Editing a minibinder against a Paenibacillus glycosyl hydrolase

The starting design is a 67-residue minibinder that sets three helices against a largely helical surface of a family 88 glycosyl hydrolase from Paenibacillus.

Target: MTCRQAACSPACGKGNLFTHDVLPKEHIDYAPILAFYRELAEGYSRLQGEHGLWHQVLTDPESYEEASCTSMFMYGFALGVRHGWLEQPETYAAAARAGWRGLCERAIDKQGNLYGVCKGSSWSYRHAYYKHELGWNLNDTHGIGIVLLAGIETYRMMQELQSGPARGDVRA

Starting design: MSIIEQLIDLLIDYNDRFSAISDGEEYDELLEEMVEAVKQKIPDHDPSYNISDFMKDLIAELNKFFN

The predicted pose of the binder on its target:
Amino acid sequence: MTCRQAACSPACGKGNLFTHDVLPKEHIDYAPILAFYRELAEGYSRLQGEHGLWHQVLTDPESYEEASCTSMFMYGFALGVRHGWLEQPETYAAAARAGWRGLCERAIDKQGNLYGVCKGSSWSYRHAYYKHELGWNLNDTHGIGIVLLAGIETYRMMQELQSGPARGDVRA
Amino acid sequence: MSIIEQLIDLLIDYNDRFSAISDGEEYDELLEEMVEAVKQKIPDHDPSYNISDFMKDLIAELNKFFN
Repeated sequence: MTCRQAACSPACGKGNLFTHDVLPKEHIDYAPILAFYRELAEGYSRLQGEHGLWHQVLTDPESYEEASCTSMFMYGFALGVRHGWLEQPETYAAAARAGWRGLCERAIDKQGNLYGVCKGSSWSYRHAYYKHELGWNLNDTHGIGIVLLAGIETYRMMQELQSGPARGDVRA
Repeated sequence: MSIIEQLIDLLIDYNDRFSAISDGEEYDELLEEMVEAVKQKIPDHDPSYNISDFMKDLIAELNKFFN
């Protein structure tokens, strides 16, 4: 699975079903969807690279560190911590902070240029296509936007944790 | 208020709007709108100050909270 494909999941990016009470807690599907969301979040957190970024091919640390999906995973984790969707908020808060640090150290240069945002892709079964052939863009507009969004969501999470975290509201 | 503070407030407003969107096409359109709004605000205050300069300043500001 590529980082891009994973970032479209309900757990980690756009399409998050729990945003703004889209699915009320009384809904028959609320608990199973929340359980699935938590399972995905745990799985993706284990795939975080050693420098805090996620790789273009999630399970292959020799593939390049991809900045847009890293930002979408950060966003999803920070959002889940803020809303009390995640059972281990300190774990996912640490993951979001590590992602931001990784972006600042490895995807954004001293001049503020953003690297490592995947280009649009054709469908391929080949691992090598996503690892070597599918490139990235310097200062990609969607990538810049996703980084800004993720940075702000992580910032809001950190402010809330410093002001009095709502740890007791985490639900199973 | 400083340009960095104004841009952070702008991004917070967009962040709240993103939370109301479930459609991927609307999400992508709002994302492009947000980036353009940031770029346009930068030239209005300092034409020599670009999006990369803002990225640097945002990192420095947020890192006050990430340690």

The binder's first helix lies on target L148, L149 and I152, with polar links to E153 and R156. Its second covers target T141 to I146, and its third runs from target N113 past W100 to Y155 and M158. Every structure and effect on binding described here comes from computation, not experiment. Each trial edits one binder position in the working design, the best so far.

Trial 1. Q: Binder F65 rests on target Y155. Does F to V at position 65 give the target a stronger partner?
A: Yes, a stronger one is predicted. Valine keeps the Y155 contact, and its backbone hydrogen-bonds to target Q162, although binder N15 loses its bond to target R156. A smaller side chain may let this helix end settle closer. The edit is carried forward.

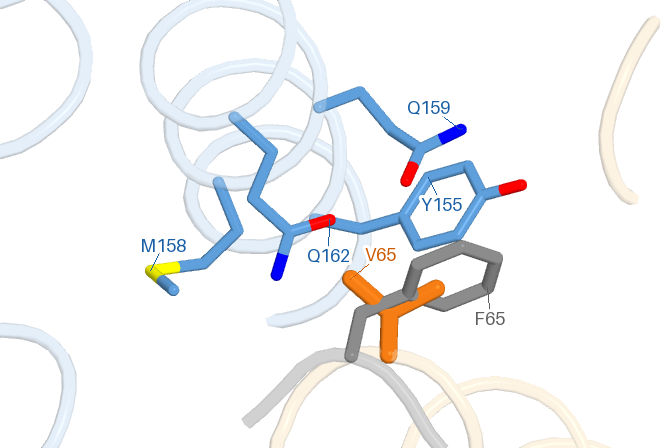
F to V at position 65, with the old side chain gray, the new one orange, and target Y155, M158, Q159 and Q162 blue. Dashes in these pictures mark polar contacts in a single prediction; the description keeps to bonds found in a majority of the models.

Trial 2. Q: Binder I59 sits against target W100, C104 and I108. How does I to V at position 59 affect binding?
A: The predicted effect is neutral. Valine reaches the same three residues, so isoleucine's extra carbon seems dispensable. The working design keeps I59.

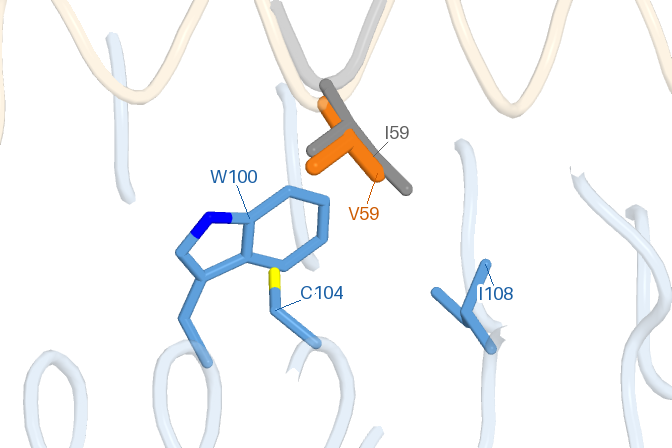
I to V at position 59, with target W100, C104 and I108.

Trial 3. Q: In the working design, binder D28 leans on target H142. Is D to L at position 28 better, worse or the same for binding?
A: About the same, as modelled. Leucine also meets H142, suggesting that an acidic group is not essential here. D28 stays.

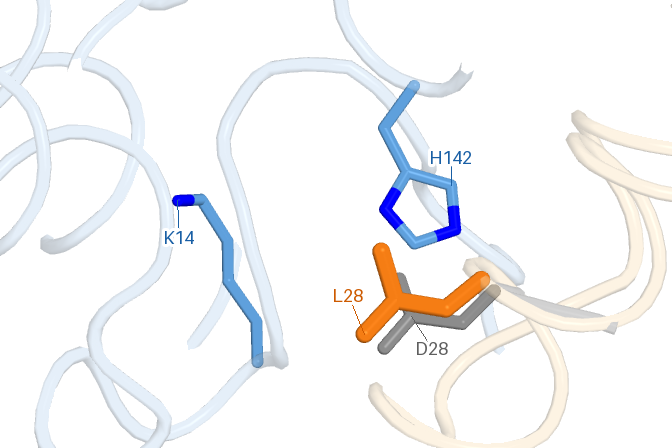
D to L at position 28, with target K14 and H142.

Trial 4. Q: Binder L58 only grazes target L148 and I152. Would L to N at position 58 be a step backward?
A: Yes, predicted binding worsens sharply. The variant cannot be placed on the target with confidence, so its contacts are unknown. Leucine may support the binder's own hydrophobic core, where a polar amide would fit poorly. L58 stays.

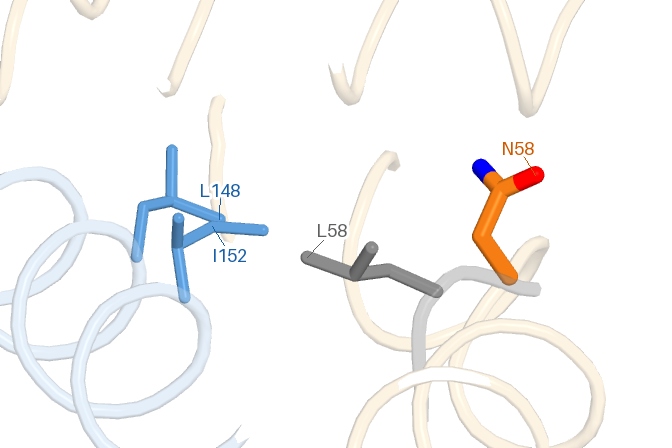
L to N at position 58, with the variant laid onto the earlier design's pose beside target L148 and I152.

Trial 5. Q: Consider K to Q at position 56, where the lysine touches target Q111. Does it raise, lower or preserve binding?
A: It roughly preserves predicted binding. Glutamine hydrogen-bonds to the backbone of target D109 and touches K110 and G112, but binder S52 loses its bond to target N113. Gains and losses may cancel, and K56 stays.

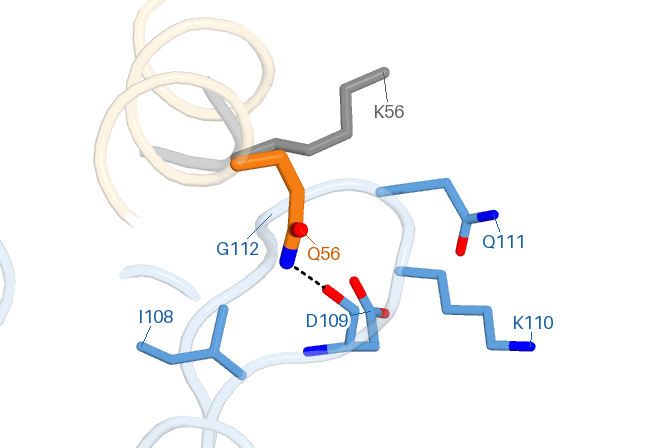
K to Q at position 56, with target residues I108 to G112.

Trial 6. Q: Binder S22, in a loop, brushes target N16 and V22. Does S to N at position 22 make a stronger partner?
A: No, an equivalent one is expected. Asparagine merely skims target F18, T19 and V22, probably too lightly to matter. S22 stays.

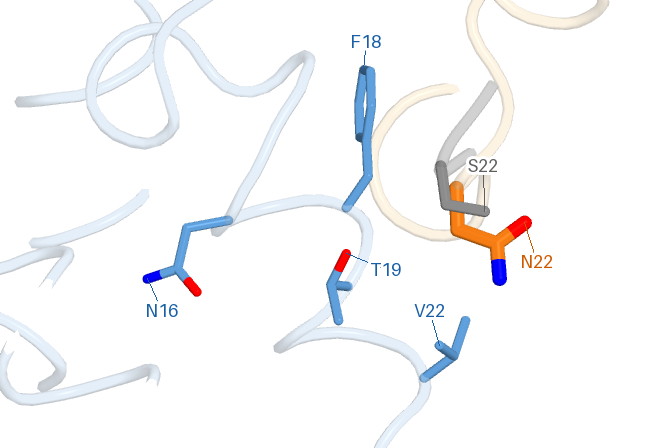
S to N at position 22, with target N16, F18, T19 and V22.

Trial 7. Q: Binder F66 lies against target W100, T154, Y155 and M158. What is the effect of F to I at position 66?
A: Favourable: predicted binding improves. Isoleucine keeps the first three contacts and its backbone hydrogen-bonds to target R97, while binder V65 takes up the contact with M158. A compact, branched side chain may fit among these bulky neighbours more easily than a ring. The edit joins the working design.

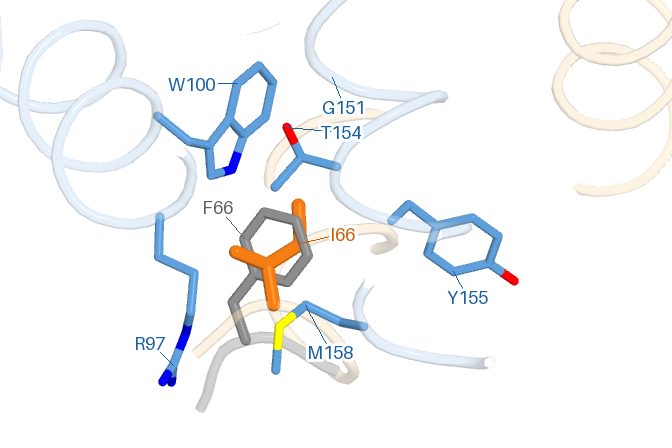
F to I at position 66, with target R97, W100, T154, Y155 and M158.

Trial 8. Q: Binder V65 now touches target Y155, M158 and Q159, and its backbone bonds to Q162. Is V to P at position 65 better, worse or the same?
A: Far worse, by prediction. Proline makes no lasting target contact, and binder I66 loses target R97, W100 and T154 while gaining Q162. Lacking a backbone amide hydrogen, proline probably distorts the helix end. V65 stays.

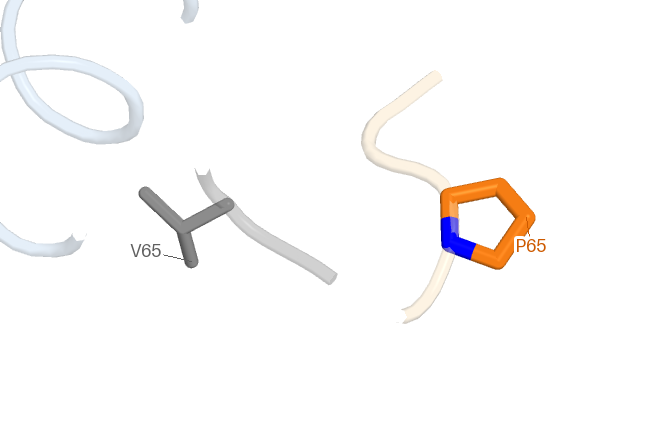
V to P at position 65, with the old binder laid onto the new pose and no target residue near enough to draw.

Trial 9. Q: Binder D16 forms a salt bridge with target R156. Would D to E at position 16 set the binder back?
A: No, the prediction is more like standing still. Glutamate makes the same bridge, so either length of acidic side chain seems to serve. D16 stays.

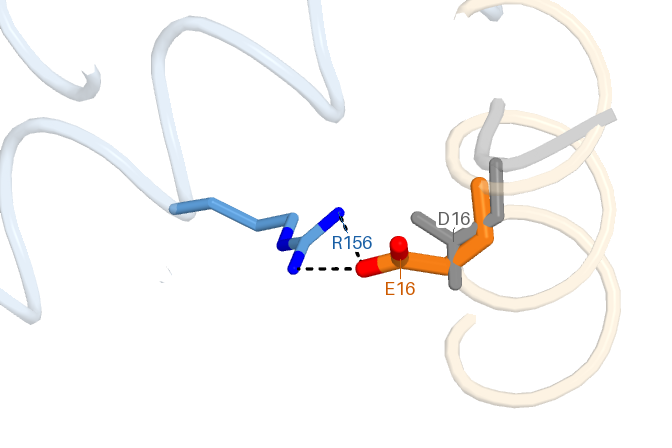
D to E at position 16, with target R156.

Trial 10. Q: Consider L to K at position 31, where the leucine covers target H142, G145, I146 and L149. Does binding rise, fall or hold?
A: Predicted binding falls. Lysine keeps the first three contacts but loses L149, and binder D28 comes away from target H142. A charged tip probably suits this mostly nonpolar patch poorly. L31 stays.

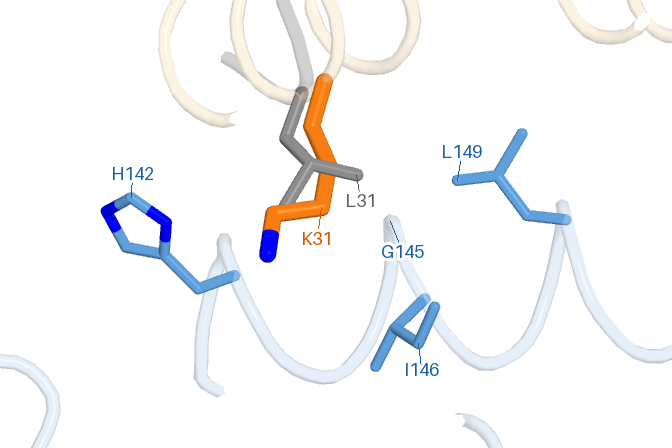
L to K at position 31, with target H142, G145, I146 and L149.

Trial 11. Q: Binder I8 rests on target I152. Does I to H at position 8 give the target a stronger partner?
A: No, a much weaker one is predicted. Histidine hydrogen-bonds to target R156 but leaves I152, while binder N15 loses target L149 and binder I59 loses target C104. The new bond apparently cannot repay the loss of nonpolar packing. I8 stays.

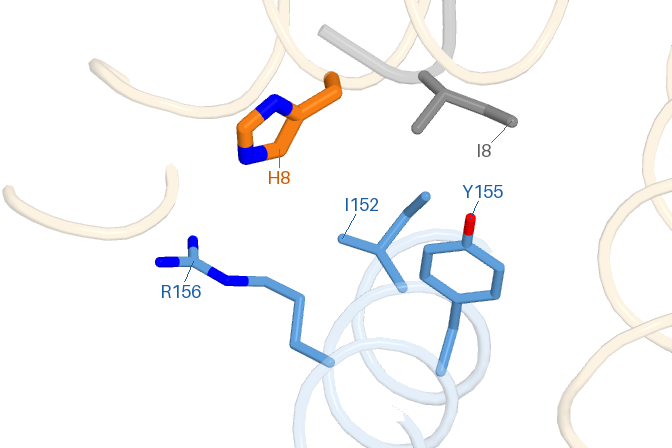
I to H at position 8, with target I152, Y155 and R156.

Trial 12. Q: The binder's terminal N67 lightly touches target R97 and R101. What does N to E at position 67 do to binding?
A: Computed binding is essentially unaltered. Despite its complementary charge, glutamate only brushes R97, perhaps because the chain end is too mobile to hold a salt bridge. N67 stays.

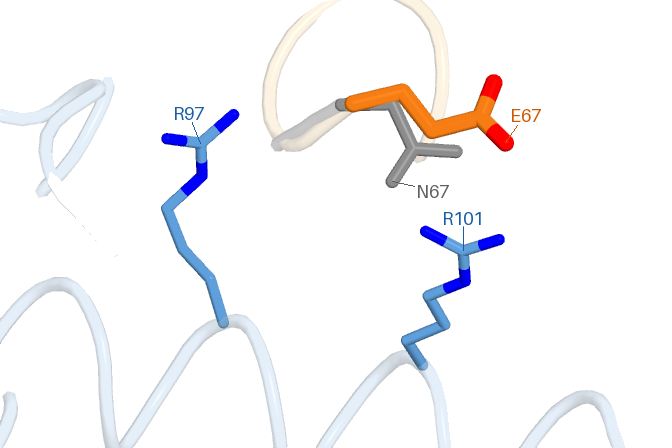
N to E at position 67, with target R97 and R101.

Trial 13. Q: With I66 in place, binder K56 just skims target K110, Q111 and G112. Is K to Q at position 56 now better, worse or the same?
A: The same, as predicted before. Glutamine again bonds to the backbone of target D109 and touches K110 and G112, while binder M55 loses target V147. A hydrogen bond to this loop may be worth little more than the water it displaces. K56 stays.

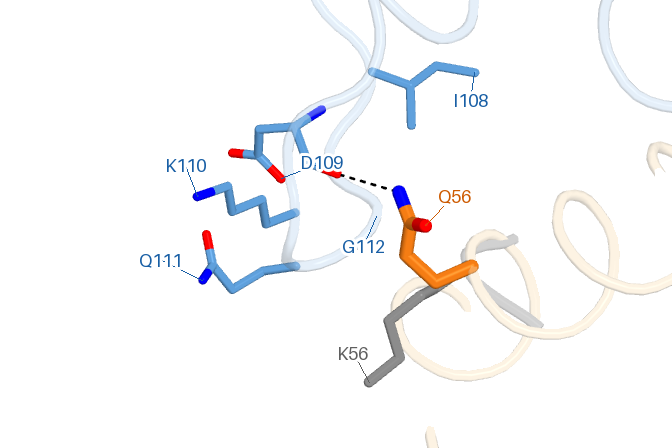
K to Q at position 56, beside target D109, K110, Q111 and G112.

Trial 14. Q: Binder I8 still contacts target I152. Would I to F at position 8 be a step backward?
A: No, predicted binding holds about level. Phenylalanine keeps I152 and adds target Y155, though binder L62 loses I152. Since this ring is tolerated, histidine's trouble was more likely polarity than bulk. I8 stays.

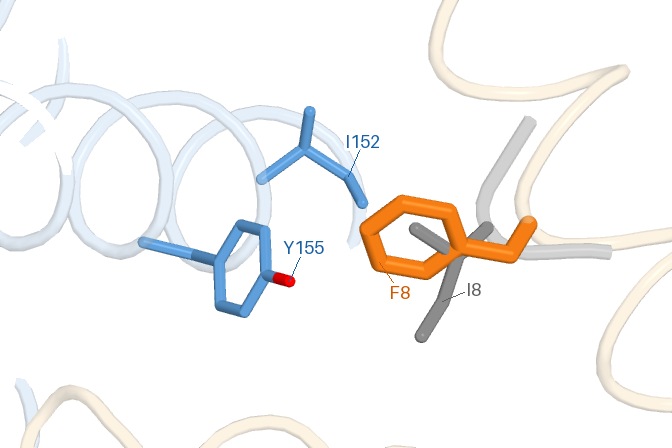
I to F at position 8, with target I152 and Y155.

Trial 15. Q: Consider L to I at position 62, where the leucine nestles among target W100, G151, I152 and Y155. Does it raise, lower or preserve binding?
A: It lowers predicted binding. Isoleucine loses I152, and binder I66 trades its packing on target Y155 for R97. The two side chains are isomers, so shape is the likely cause, with branching next to the backbone fitting less well. L62 stays.

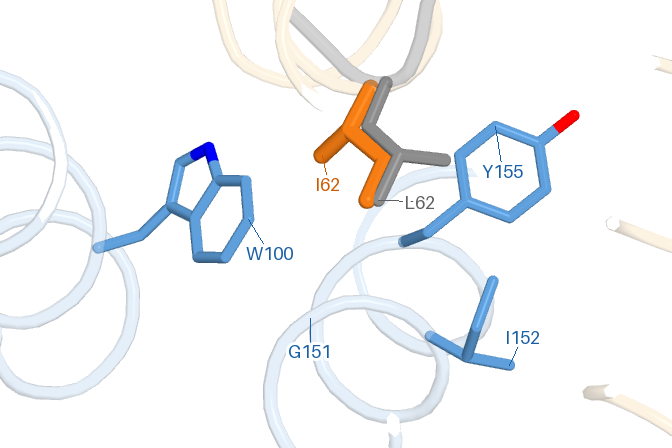
L to I at position 62, with target W100, G151, I152 and Y155.

Trial 16. Q: Binder I12 touches target R156. Does I to F at position 12 make a stronger partner?
A: Yes, a stronger one is expected. Phenylalanine keeps R156 and reaches target I152 and R171. Binder N15 gains a hydrogen bond to target Y75 and loses one to the target's L149 backbone, while binder I8 leaves I152. The ring probably covers more surface, and aromatic faces pair well with arginine. The edit is carried forward.

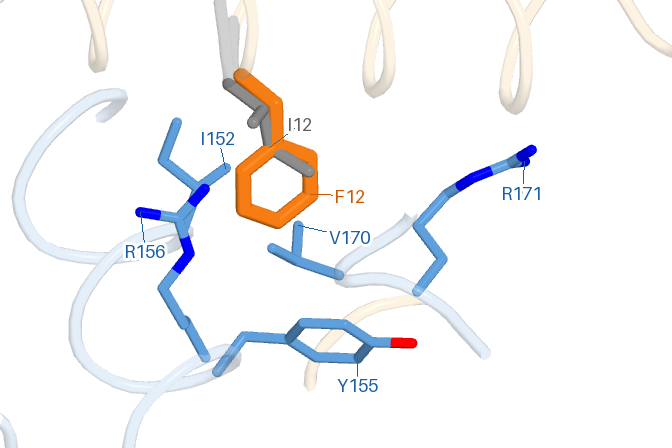
I to F at position 12, with target I152, Y155, R156, V170 and R171.

Trial 17. Q: With F12 in place, binder I59 still meets target W100, C104 and I108. What is the effect of I to V at position 59 now?
A: Neutral again, in the prediction. Valine keeps W100 and C104 but loses I108, a contact that seems to add little. I59 stays.

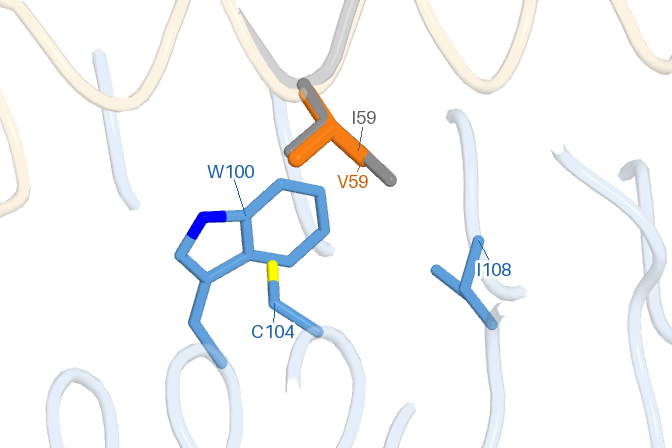
I to V at position 59, beside target W100, C104 and I108.

The best design overall carries F to V at position 65, F to I at position 66 and I to F at position 12. It is predicted to bind far better than the starting design, and its interface is modelled with confidence.

Final design: MSIIEQLIDLLFDYNDRFSAISDGEEYDELLEEMVEAVKQKIPDHDPSYNISDFMKDLIAELNKVIN

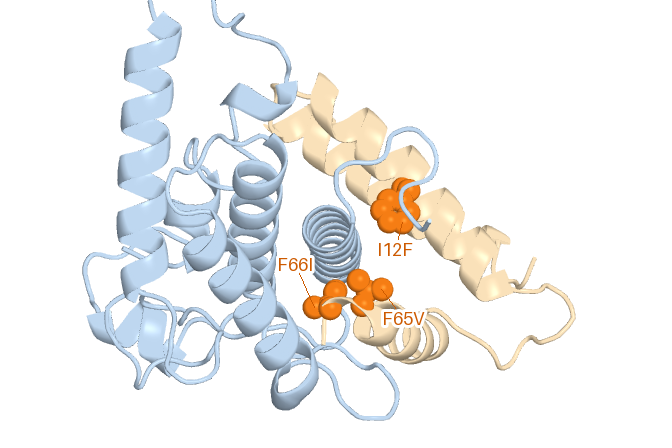
The final complex, with the target pale blue, the binder pale orange and the side chains that differ from the start as orange spheres.

What does this target want from a binder? The predictions favor nonpolar cover for its helix from I144 to M158 and for nearby W100. On the binder, that means leucine at 31 and 62, isoleucine or phenylalanine at 8, and isoleucine or valine at 59. They favor phenylalanine at 12, against target I152, R156 and R171, but compact, branched valine and isoleucine at 65 and 66. Binder L11, M34 and M55 also pack against the target, and N15, E32, S52 and N63 supply hydrogen bonds, though no trial tests these.

Binder positions 16, 22, 28, 56 and 67 accept the edits tried without a predicted gain. The predictions argue against histidine at 8, lysine at 31, isoleucine at 62, proline at 65 and asparagine at 58, where leucine appears to matter despite its slight contact with the target.